The target is L-2-amino-thiazoline-4-carboxylic acid hydrolase from Myxococcota.

Target sequence: MSGPSLPLVDDAPLRAAMRASERAGALLALQLLRRRLGALGAARVLGAVAAASLRGEPFPGRPVDARDRLTRRQAAGPVLVWRALRPRLGDAEALALTRELVLAAGVRFLAPLLARLDPAEVRDVAALRPFAGRFFNAEGTLERLEGDPPGVLFTVHRCRFVELLDAADARPLAPLFCEVDAAFFRPAYTPIRLERPSTLAAGGPICDFRFRAPGPSAE

Starting minibinder sequence: MSIAEILIRRAYKFYKETGDKDFFKEFVNGAKEGFDDDDEKKAFYNIFKLVLDDDFKDYLLEKE

The two are predicted to dock like this:
């Protein structure tokens, strides 16, 4: 099998990316909710979210490690928004609107992290290690992905989003965090390609992140 | 900064940028509907008083 599980990289770039996403998230939530519900409907939902947040994080227990703490921090807002939306819109529309929020904020989280990564470096396990280590929810391993040019396979066997959201009776939200990766790794944002046919959130045995970048001659 | 404080600051900023006073009043109305008890209402008002300027503190204190 590949080597030991990738350690968490809780560094200044990760912390900065989290703060940027958090600052943008409240404004994005306001803008998205206003577009869908009108200004007053959006205001009412956000007020309900603010009140619910006074009861603390929407998750049972206390964080057990750094990965759990960071996952709770990133997932709390979406859970609160989703719960506030469901009685107003029903399950399908509440999920759809929460999806838009998660995607918009999540891309803003990934963008500054990916800007630190040369696309050529996704052909090398050691070079990709700091980037992959910032996926604080994911416990897994890196290995070379054969091909011409070669890529990197990040195999995740434990996802803290899945566990946390399931424990909070919010399991429908787990795939949304997976979709952030797909939404960001597109030609409009990066030459780095991601393929991931299996996810833990969808009931698969692992998440298999297959990273590739075109070689210089592929231009 | 708590989620409540972040949302209060952002709702107030939206009001300042757009002049939409009814928006901020509806935000407060949504919060009032969301409280489980008077302790939560008091906690919300205390955050409100700490993070907003006096223009809206008077509005919040005058409403019953």
């Amino acid at each position: 099998m590949s080597g030991p599980s990738l350690p968490l990289v809780d560094d200044a770039p990760l912390r900065a990316a989290m703060r940027a996403s958090e600052r943008a998230g409240a404004l994005l939530a306001l803008q998205l909710l206003r577009r869908r519900l009108g200004a007053l409907g959006a205001a009412r939902v956000l007020g309900a979210v603010a009140a619910a947040s006074l009861r603390g994080e929407p998750f049972p227990g206390r964080p057990v490690d750094a990965r759990d703490r960071l996952t709770r921090r990133q997932a709390a807002g979406p859970v609160l928004v989703w719960r506030a939306l469901r009685p107003r819109l029903g399950d399908a529309e509440a999920l759809a609107l929460t999806r838009e929020l998660v995607l918009a904020a999540g891309v803003r989280f990934l963008a500054p992290l990916l800007a630190r990564l040369d696309p050529a470096e996704v052909r090398d396990v050691a070079a990709l290690r700091p980037f992959a280590g910032r996926f604080f929810n994911a416990e897994g391993t890196l290995e070379r992905l054969e091909g011409d040019p070669p890529g990197v396979l990040f195999t995740v066997h434990r996802c803290r989003f899945v566990e946390l959201l399931d424990a909070a009776d919010a399991r429908p939200l787990a795939p949304l965090f997976c979709e952030v990766d797909a939404a960001f790794f597109r030609p409009a944002y990066t030459p780095i390609r991601l393929e991931r046919p299996s996810t833990l959130a969808a009931g698969g045995p692992i998440c298999d992140f297959r990273f590739r970048a075109p070689g210089p001659s592929a231009e | 900064m708590s989620i409540a404080e972040i949302l209060i600051r952002r709702a107030y900023k939206f009001y300042k940028e757009t002049g939409d006073k009814d928006f901020f009043k509806e935000f407060v109305n949504g919060a009032k509907e969301g409280f489980d008890d008077d302790d939560e209402k008091k906690a919300f008002y205390n955050i409100f008083k700490l993070v907003l300027d006096d223009d809206f503190k008077d509005y919040l204190l005058e409403k019953e």

All structures and outcomes here are computer predictions, not measurements.

What happens with F27A, given that Phe27, in the binder's second helix, rests against the target's Ala43, Leu46, Gly47 and Ala50? The mutation is predicted to be strongly deleterious, and the starting sequence remains the working design. The variant has no reliable bound pose. Glycine and alanines leave a shallow hollow on a helix, and a methyl group probably cannot fill it as the ring does.

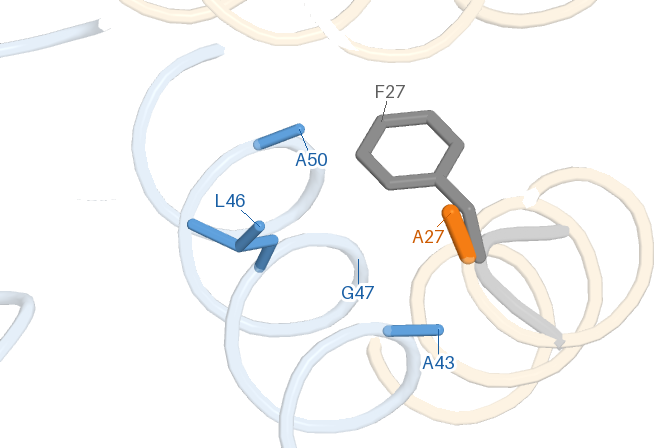
F27A beside the target's Ala43, Leu46, Gly47 and Ala50, with the old side chain gray, the new one orange and target residues blue. In every panel, a dashed line is a polar contact in that particular model; the discussion ignores those that don't recur across predictions.

In the same helix, Glu33 lies against the target's Arg44 and forms salt bridges with it and Arg88. How does E33I fare? It too is predicted to be highly deleterious and is dropped. No dependable placement emerges for the binder, perhaps because isoleucine puts a greasy, uncharged group next to the arginines.

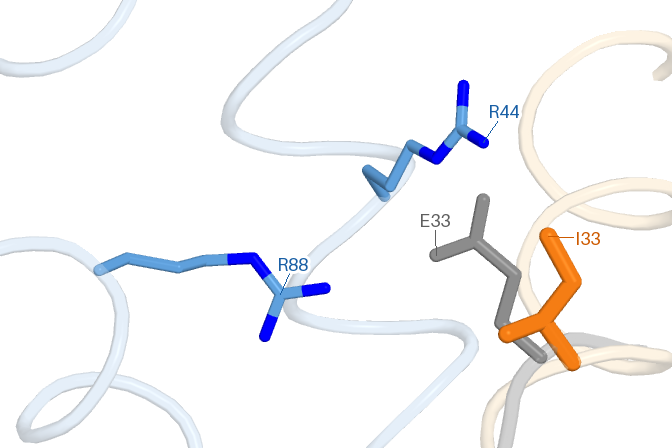
E33I, laid onto the earlier design's pose, near the target's Arg44 and Arg88.

Can I6L matter, when Ile6 in the binder's first helix makes no consistent contact with the target? The change is predicted to be beneficial and enters the working design. Leu6 only grazes the target's Glu22 and Ala26, but the binder's Leu7 now reaches Ala26, and its Arg10 reaches Leu27 and Leu30, while Phe27 loses the target's Ala50. Leucine suits helices better than isoleucine does and may help this one settle against the target.

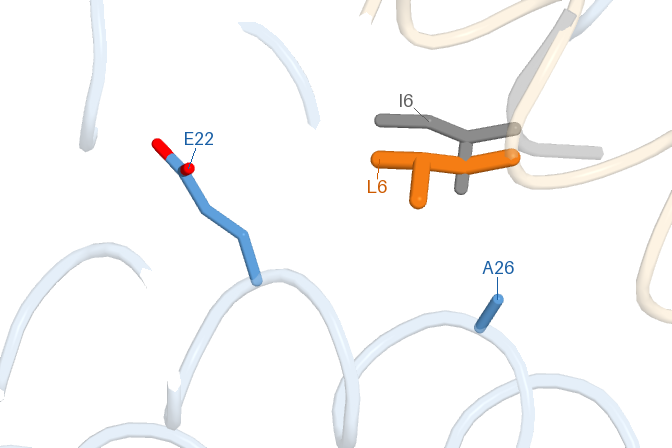
I6L with the target's Glu22 and Ala26.

Phe44, in the binder's third helix, leans on the target's Leu54. What does F44D do? Its predicted effect is neutral, and Phe44 stays. The aspartate just brushes the target's Leu54 and Arg55. Either the ring contributes little, or a negative charge near the arginine offsets its loss.

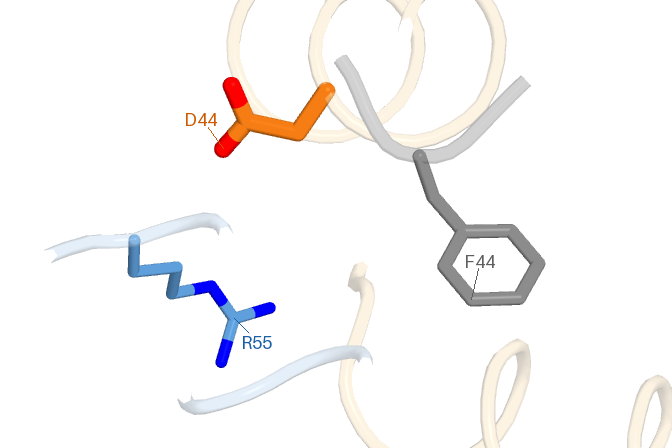
F44D near the target's Arg55, with the old binder laid onto the new pose.

How about I3T, near the start of the first helix, where Ile3 touches the target's Ser53 and Ala76? This round is also predicted to be neutral, leaving the working design as it is. Thr3 keeps Ser53 but not Ala76. The binder's Leu7 and Arg10 lose some packing, while Phe27 regains the target's Ala50. Threonine's similar branched shape may be enough at this partly polar spot.

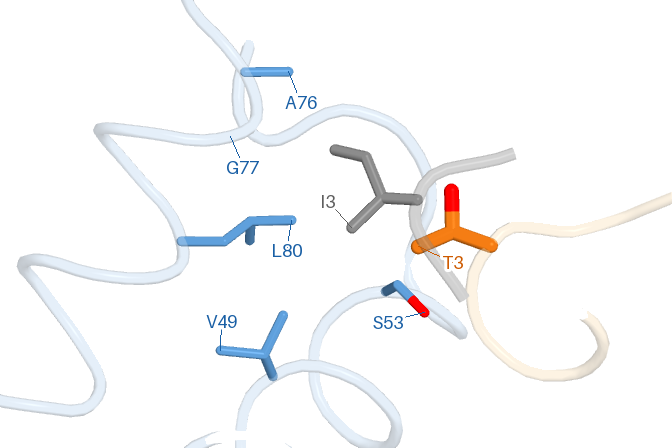
I3T among the target's Val49, Ser53, Ala76, Gly77 and Leu80.

Farther along that helix, Phe14 covers the target's Leu30 and Arg34. What follows from F14L? The prediction is that it is deleterious, so Phe14 is retained. Leu14 leaves Leu30 and hardly meets Arg34, and the binder's Arg10 and Glu26 lose packing too. The shorter side chain probably cannot span both target residues.

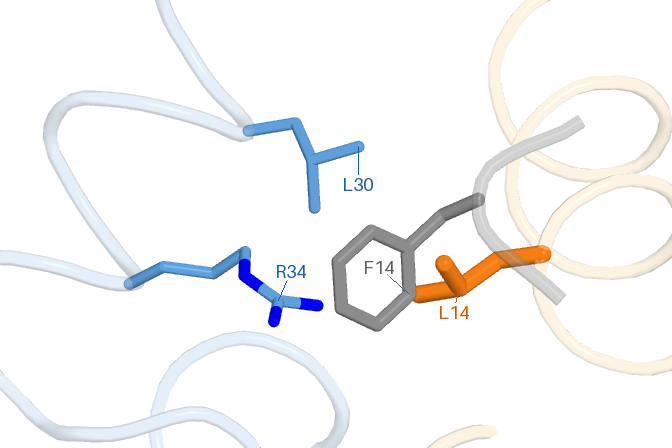
F14L beside the target's Leu30 and Arg34.

What if F14R, F23W and E26V arrive together? Phe14 contacts the target's Leu30 and Arg34. In the second helix, Phe23 sits on Leu30, Ala39 and Ala43, and Glu26 lies along Leu40, Ala43 and Arg44, pairing with the arginine's charge. The trio is predicted to be severely deleterious and is discarded, with no trustworthy pose to inspect. Charge repulsion at 14, crowding at 23 and a lost salt bridge at 26 are all plausible, but this round cannot separate them.

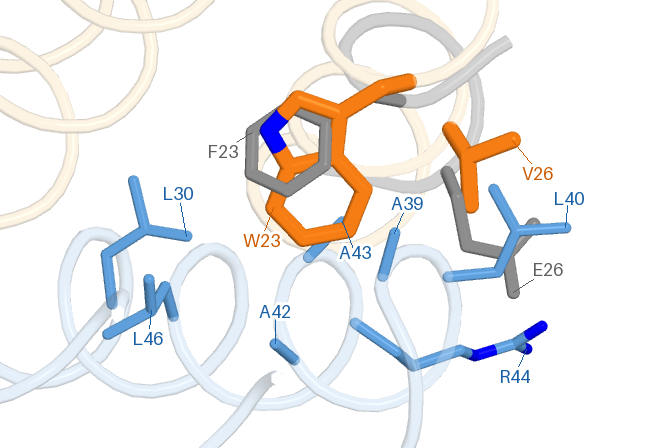
F23W and E26V, laid onto the earlier design's pose, with target residues including Leu30, Ala39, Leu40, Ala43 and Arg44.

How do D20E, F23Y and F35Y do as a set? The binder's loop residue Asp20 skims the target's Ala39, Phe23 contacts Leu30, Ala39 and Ala43, and Phe35, in the next loop, rests on Ala51. The set is predicted to be deleterious and is not kept. Glu20 has no lasting contact, Tyr23 loses Leu30, and Tyr35 stays on Ala51, while the first helix loses packing on the target's Ala26 and Ala76. A hydroxyl may fit poorly in the nonpolar site around position 23, though no single mutation can be blamed.

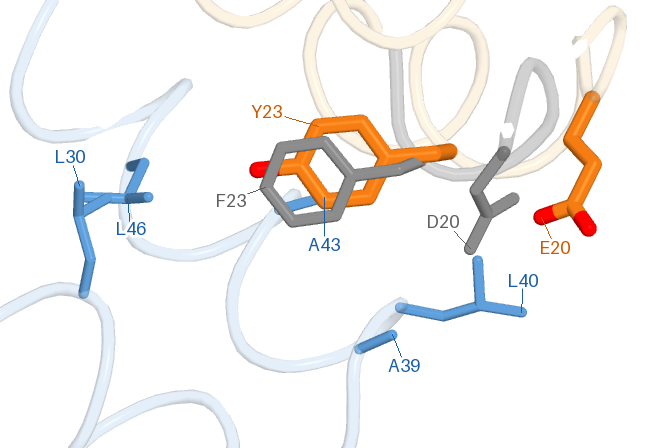
F23Y and D20E near the target's Leu30, Ala39, Leu40, Ala43 and Leu46.

Arg10, in the binder's first helix, stretches over the target's Ala26, Leu27 and Leu30. What is the effect of R10T? It is predicted to be strongly beneficial, and Thr10 joins Leu6 in the working design. Threonine keeps Ala26 and Leu30 and gives up Leu27. A compact, uncharged residue probably suits this nonpolar patch on an arginine-rich target better than a long, positive one. The binder's Glu33 also loses its salt bridge to the target's Arg88, so that pairing appears dispensable.

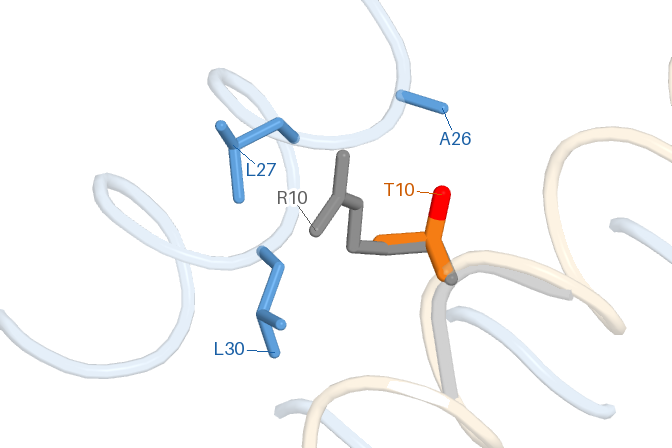
R10T against the target's Ala26, Leu27 and Leu30.

The binder's Phe27 now contacts the target's Ala43, Leu46 and Gly47. What does a larger ring do in F27W? A large deleterious effect is predicted, and phenylalanine stays. Trp27 reaches Ala50 but leaves Gly47. The binder's Glu26 loses the target's Ala43, and the binder's own Ala43 loses the target's Leu54. With alanine also faring badly, the site seems to need a close match in size.

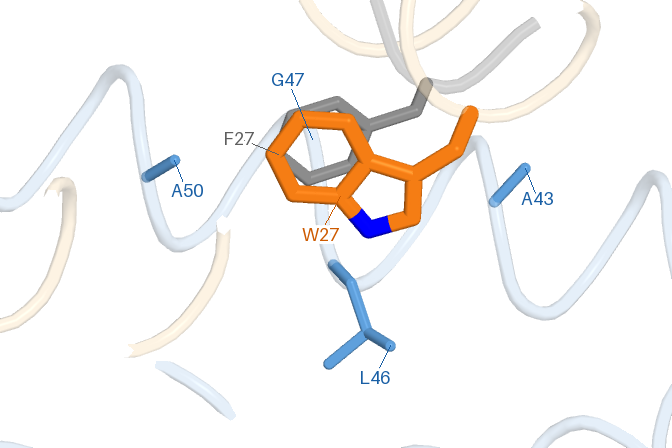
F27W with the target's Ala43, Leu46, Gly47 and Ala50.

And F44I, which keeps a hydrophobic residue where the binder's Phe44 meets the target's Leu54? This one is predicted to be deleterious and is set aside. Ile44 scarcely reaches Leu54. Some packing appears elsewhere, but the binder's Gly34 loses its backbone hydrogen bond to the target's Arg55, and Asp36 loses its salt bridge there. Since aspartate is tolerated at 44, the likelier cause is this disturbance around Arg55 rather than the missing ring.

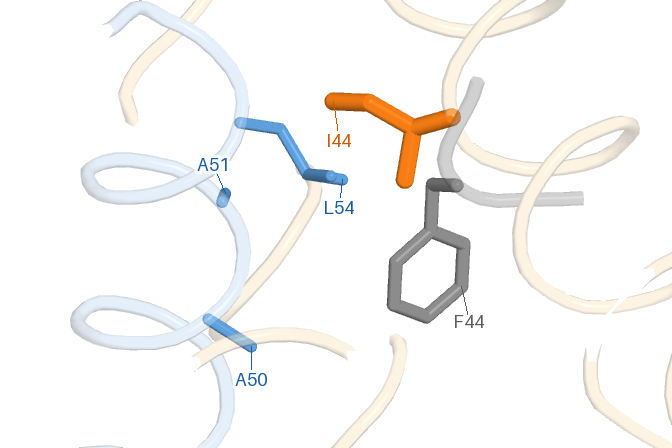
F44I near the target's Ala50, Ala51 and Leu54.

What comes of combining S2F, F27W and E40Q? The binder's Ser2 has no stable contact, Phe27 lies on the target's Ala43, Leu46 and Gly47, and Glu40, in the third helix, packs and forms a salt bridge with Arg55. The combination is predicted to be strongly deleterious, so none of it carries forward. Phe2 finds the target's Arg73, Trp27 adds Ala50, and Gln40 stays on Arg55 without the salt bridge. F27W is similarly costly alone and could account for the result, despite the added contacts.

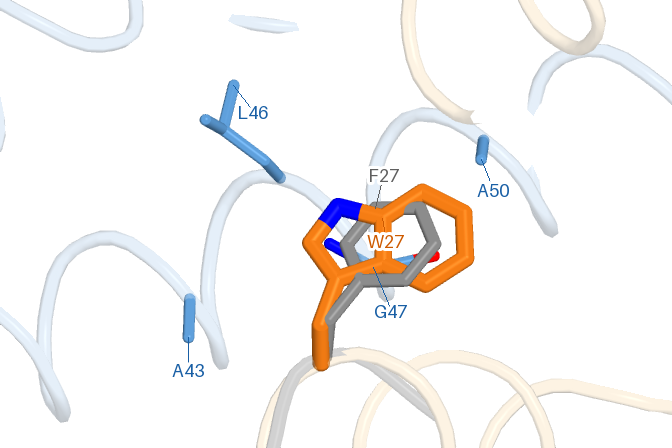
F27W amid the target's Ala43, Leu46, Gly47 and Ala50.

How does F23L do by itself, replacing the binder's ring against the target's Leu30, Ala39 and Ala43? It is predicted to be very deleterious, and Phe23 remains. Leu23 trades Leu30 for Leu40, and the binder's Leu6 and Leu7 lose their hold on the target's Glu22, Arg23 and Ala26. Tyr23 also lacks the Leu30 contact, which suggests that phenylalanine there helps seat the first helix as well as its own.

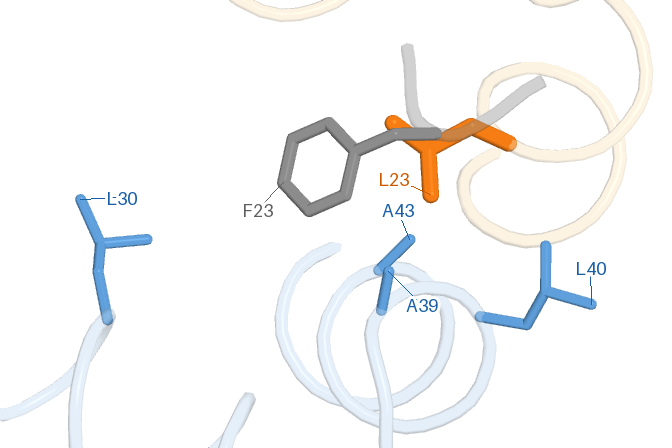
F23L beside the target's Leu30, Ala39, Leu40 and Ala43.

Early in the first helix, Ala4 touches the target's Leu54 and makes a backbone hydrogen bond to Ser53. What does A4P bring? The prediction is neutral, and the working design keeps alanine. Proline has no backbone NH to donate and the hydrogen bond disappears, but its ring nestles against Ser53 and Leu54. That packing may compensate, and proline is often tolerated in a helix's first turn.

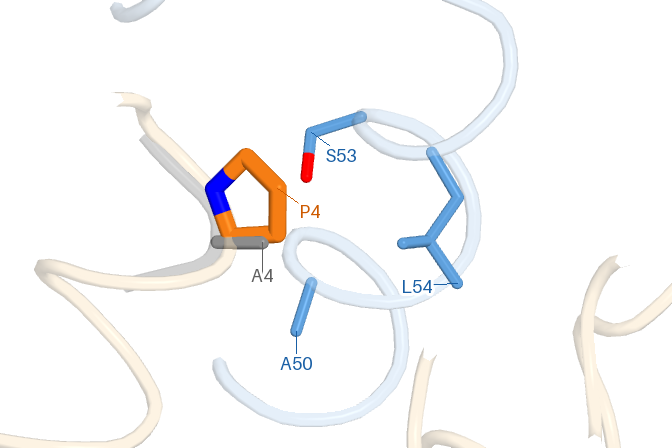
A4P with the target's Ala50, Ser53 and Leu54.

What about A4M, a longer side chain at that same contact with the target's Ser53 and Leu54? Methionine is predicted to be deleterious and is not adopted. It packs on Ala50 and Leu54 but loses Ser53, and the binder's Phe44 comes off Leu54. Proline also gives up the hydrogen bond, so the difference probably lies in methionine's bulk.

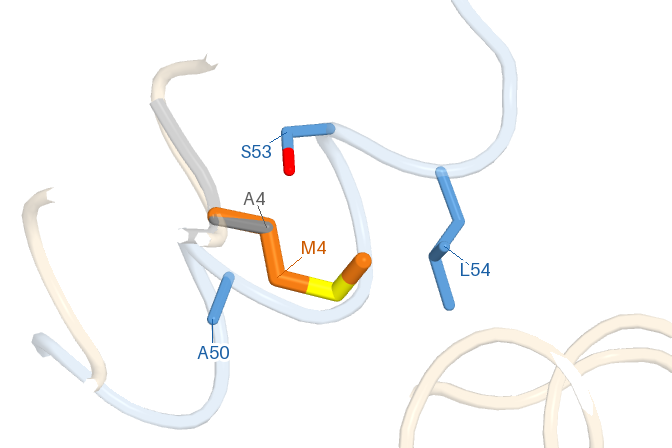
A4M with the target's Ala50, Ser53 and Leu54.

How do G30A, F35L and E40Q fare together? Gly30, in the binder's second helix, lightly touches the target's Arg44, Gly47 and Ala48, Phe35 sits on Ala51, and Glu40 pairs with Arg55. The group is predicted to be beneficial, and all three enter the working design. Ala30 packs on Arg44 and Gly47, Leu35 meets both Ala51 and Leu54, and the binder's Phe27 regains Ala50. Gln40 and Asp36 still lie against Arg55, though both salt bridges are gone. Alanine may fill a small gap and steady its helix, and leucine may improve the nonpolar fit, but their shares are unresolved.

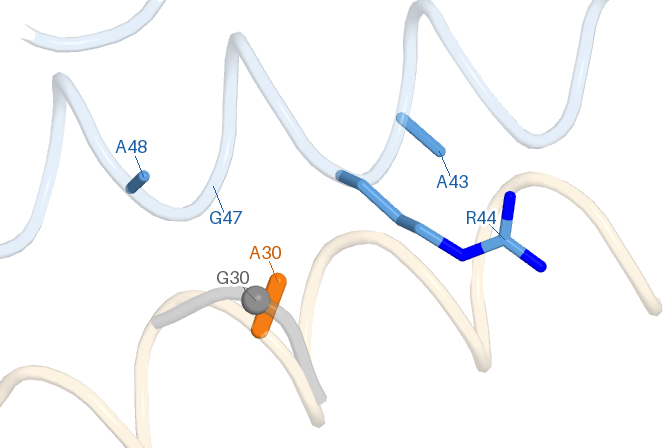
G30A near the target's Ala43, Arg44, Gly47 and Ala48.

The best design overall carries I6L, R10T, G30A, F35L and E40Q. It has a confidently modelled interface and is predicted to be far better than the start.

Final sequence: MSIAELLIRTAYKFYKETGDKDFFKEFVNAAKEGLDDDDQKKAFYNIFKLVLDDDFKDYLLEKE

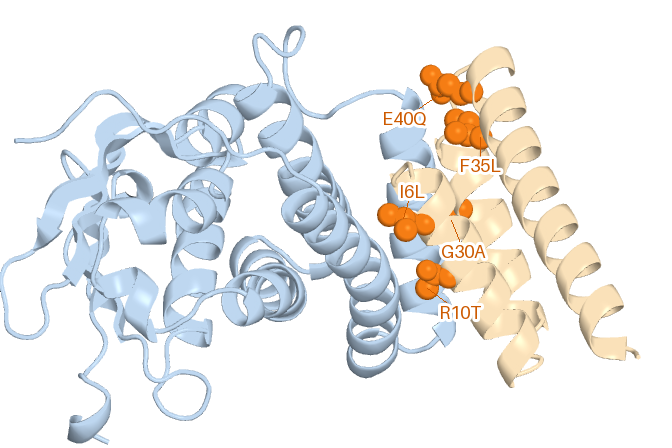
The final complex, with the target pale blue, the binder pale orange and the side chains that differ from the start shown as orange spheres.

Against this target, the predictions favor closely fitted nonpolar side chains. The binder's Phe27 lies over the target's Ala43, Leu46, Gly47 and Ala50, while Phe23 and Phe14 share the target's Leu30. Shrinking any of these rings is unfavorable, as is tryptophan at 27. The first helix does best with leucine at 6, a compact, uncharged threonine at 10, and a small residue rather than methionine at 4. Position 3 tolerates threonine, and 44 tolerates aspartate but not isoleucine. Ala30, Leu35 and Gln40 are favored as a group.

Among polar contacts, the best design retains Glu26's salt bridge to the target's Arg44 and backbone hydrogen bonds from Ala4 to the target's Ser53 and Gly34 to its Arg55. The predictions also argue against isoleucine in place of Glu33, although that residue makes no steady contact in the final model. Salt bridges to the target's Arg55 and Arg88 appear expendable, and extra contacts do not seem to make up for a poor fit at the central phenylalanines.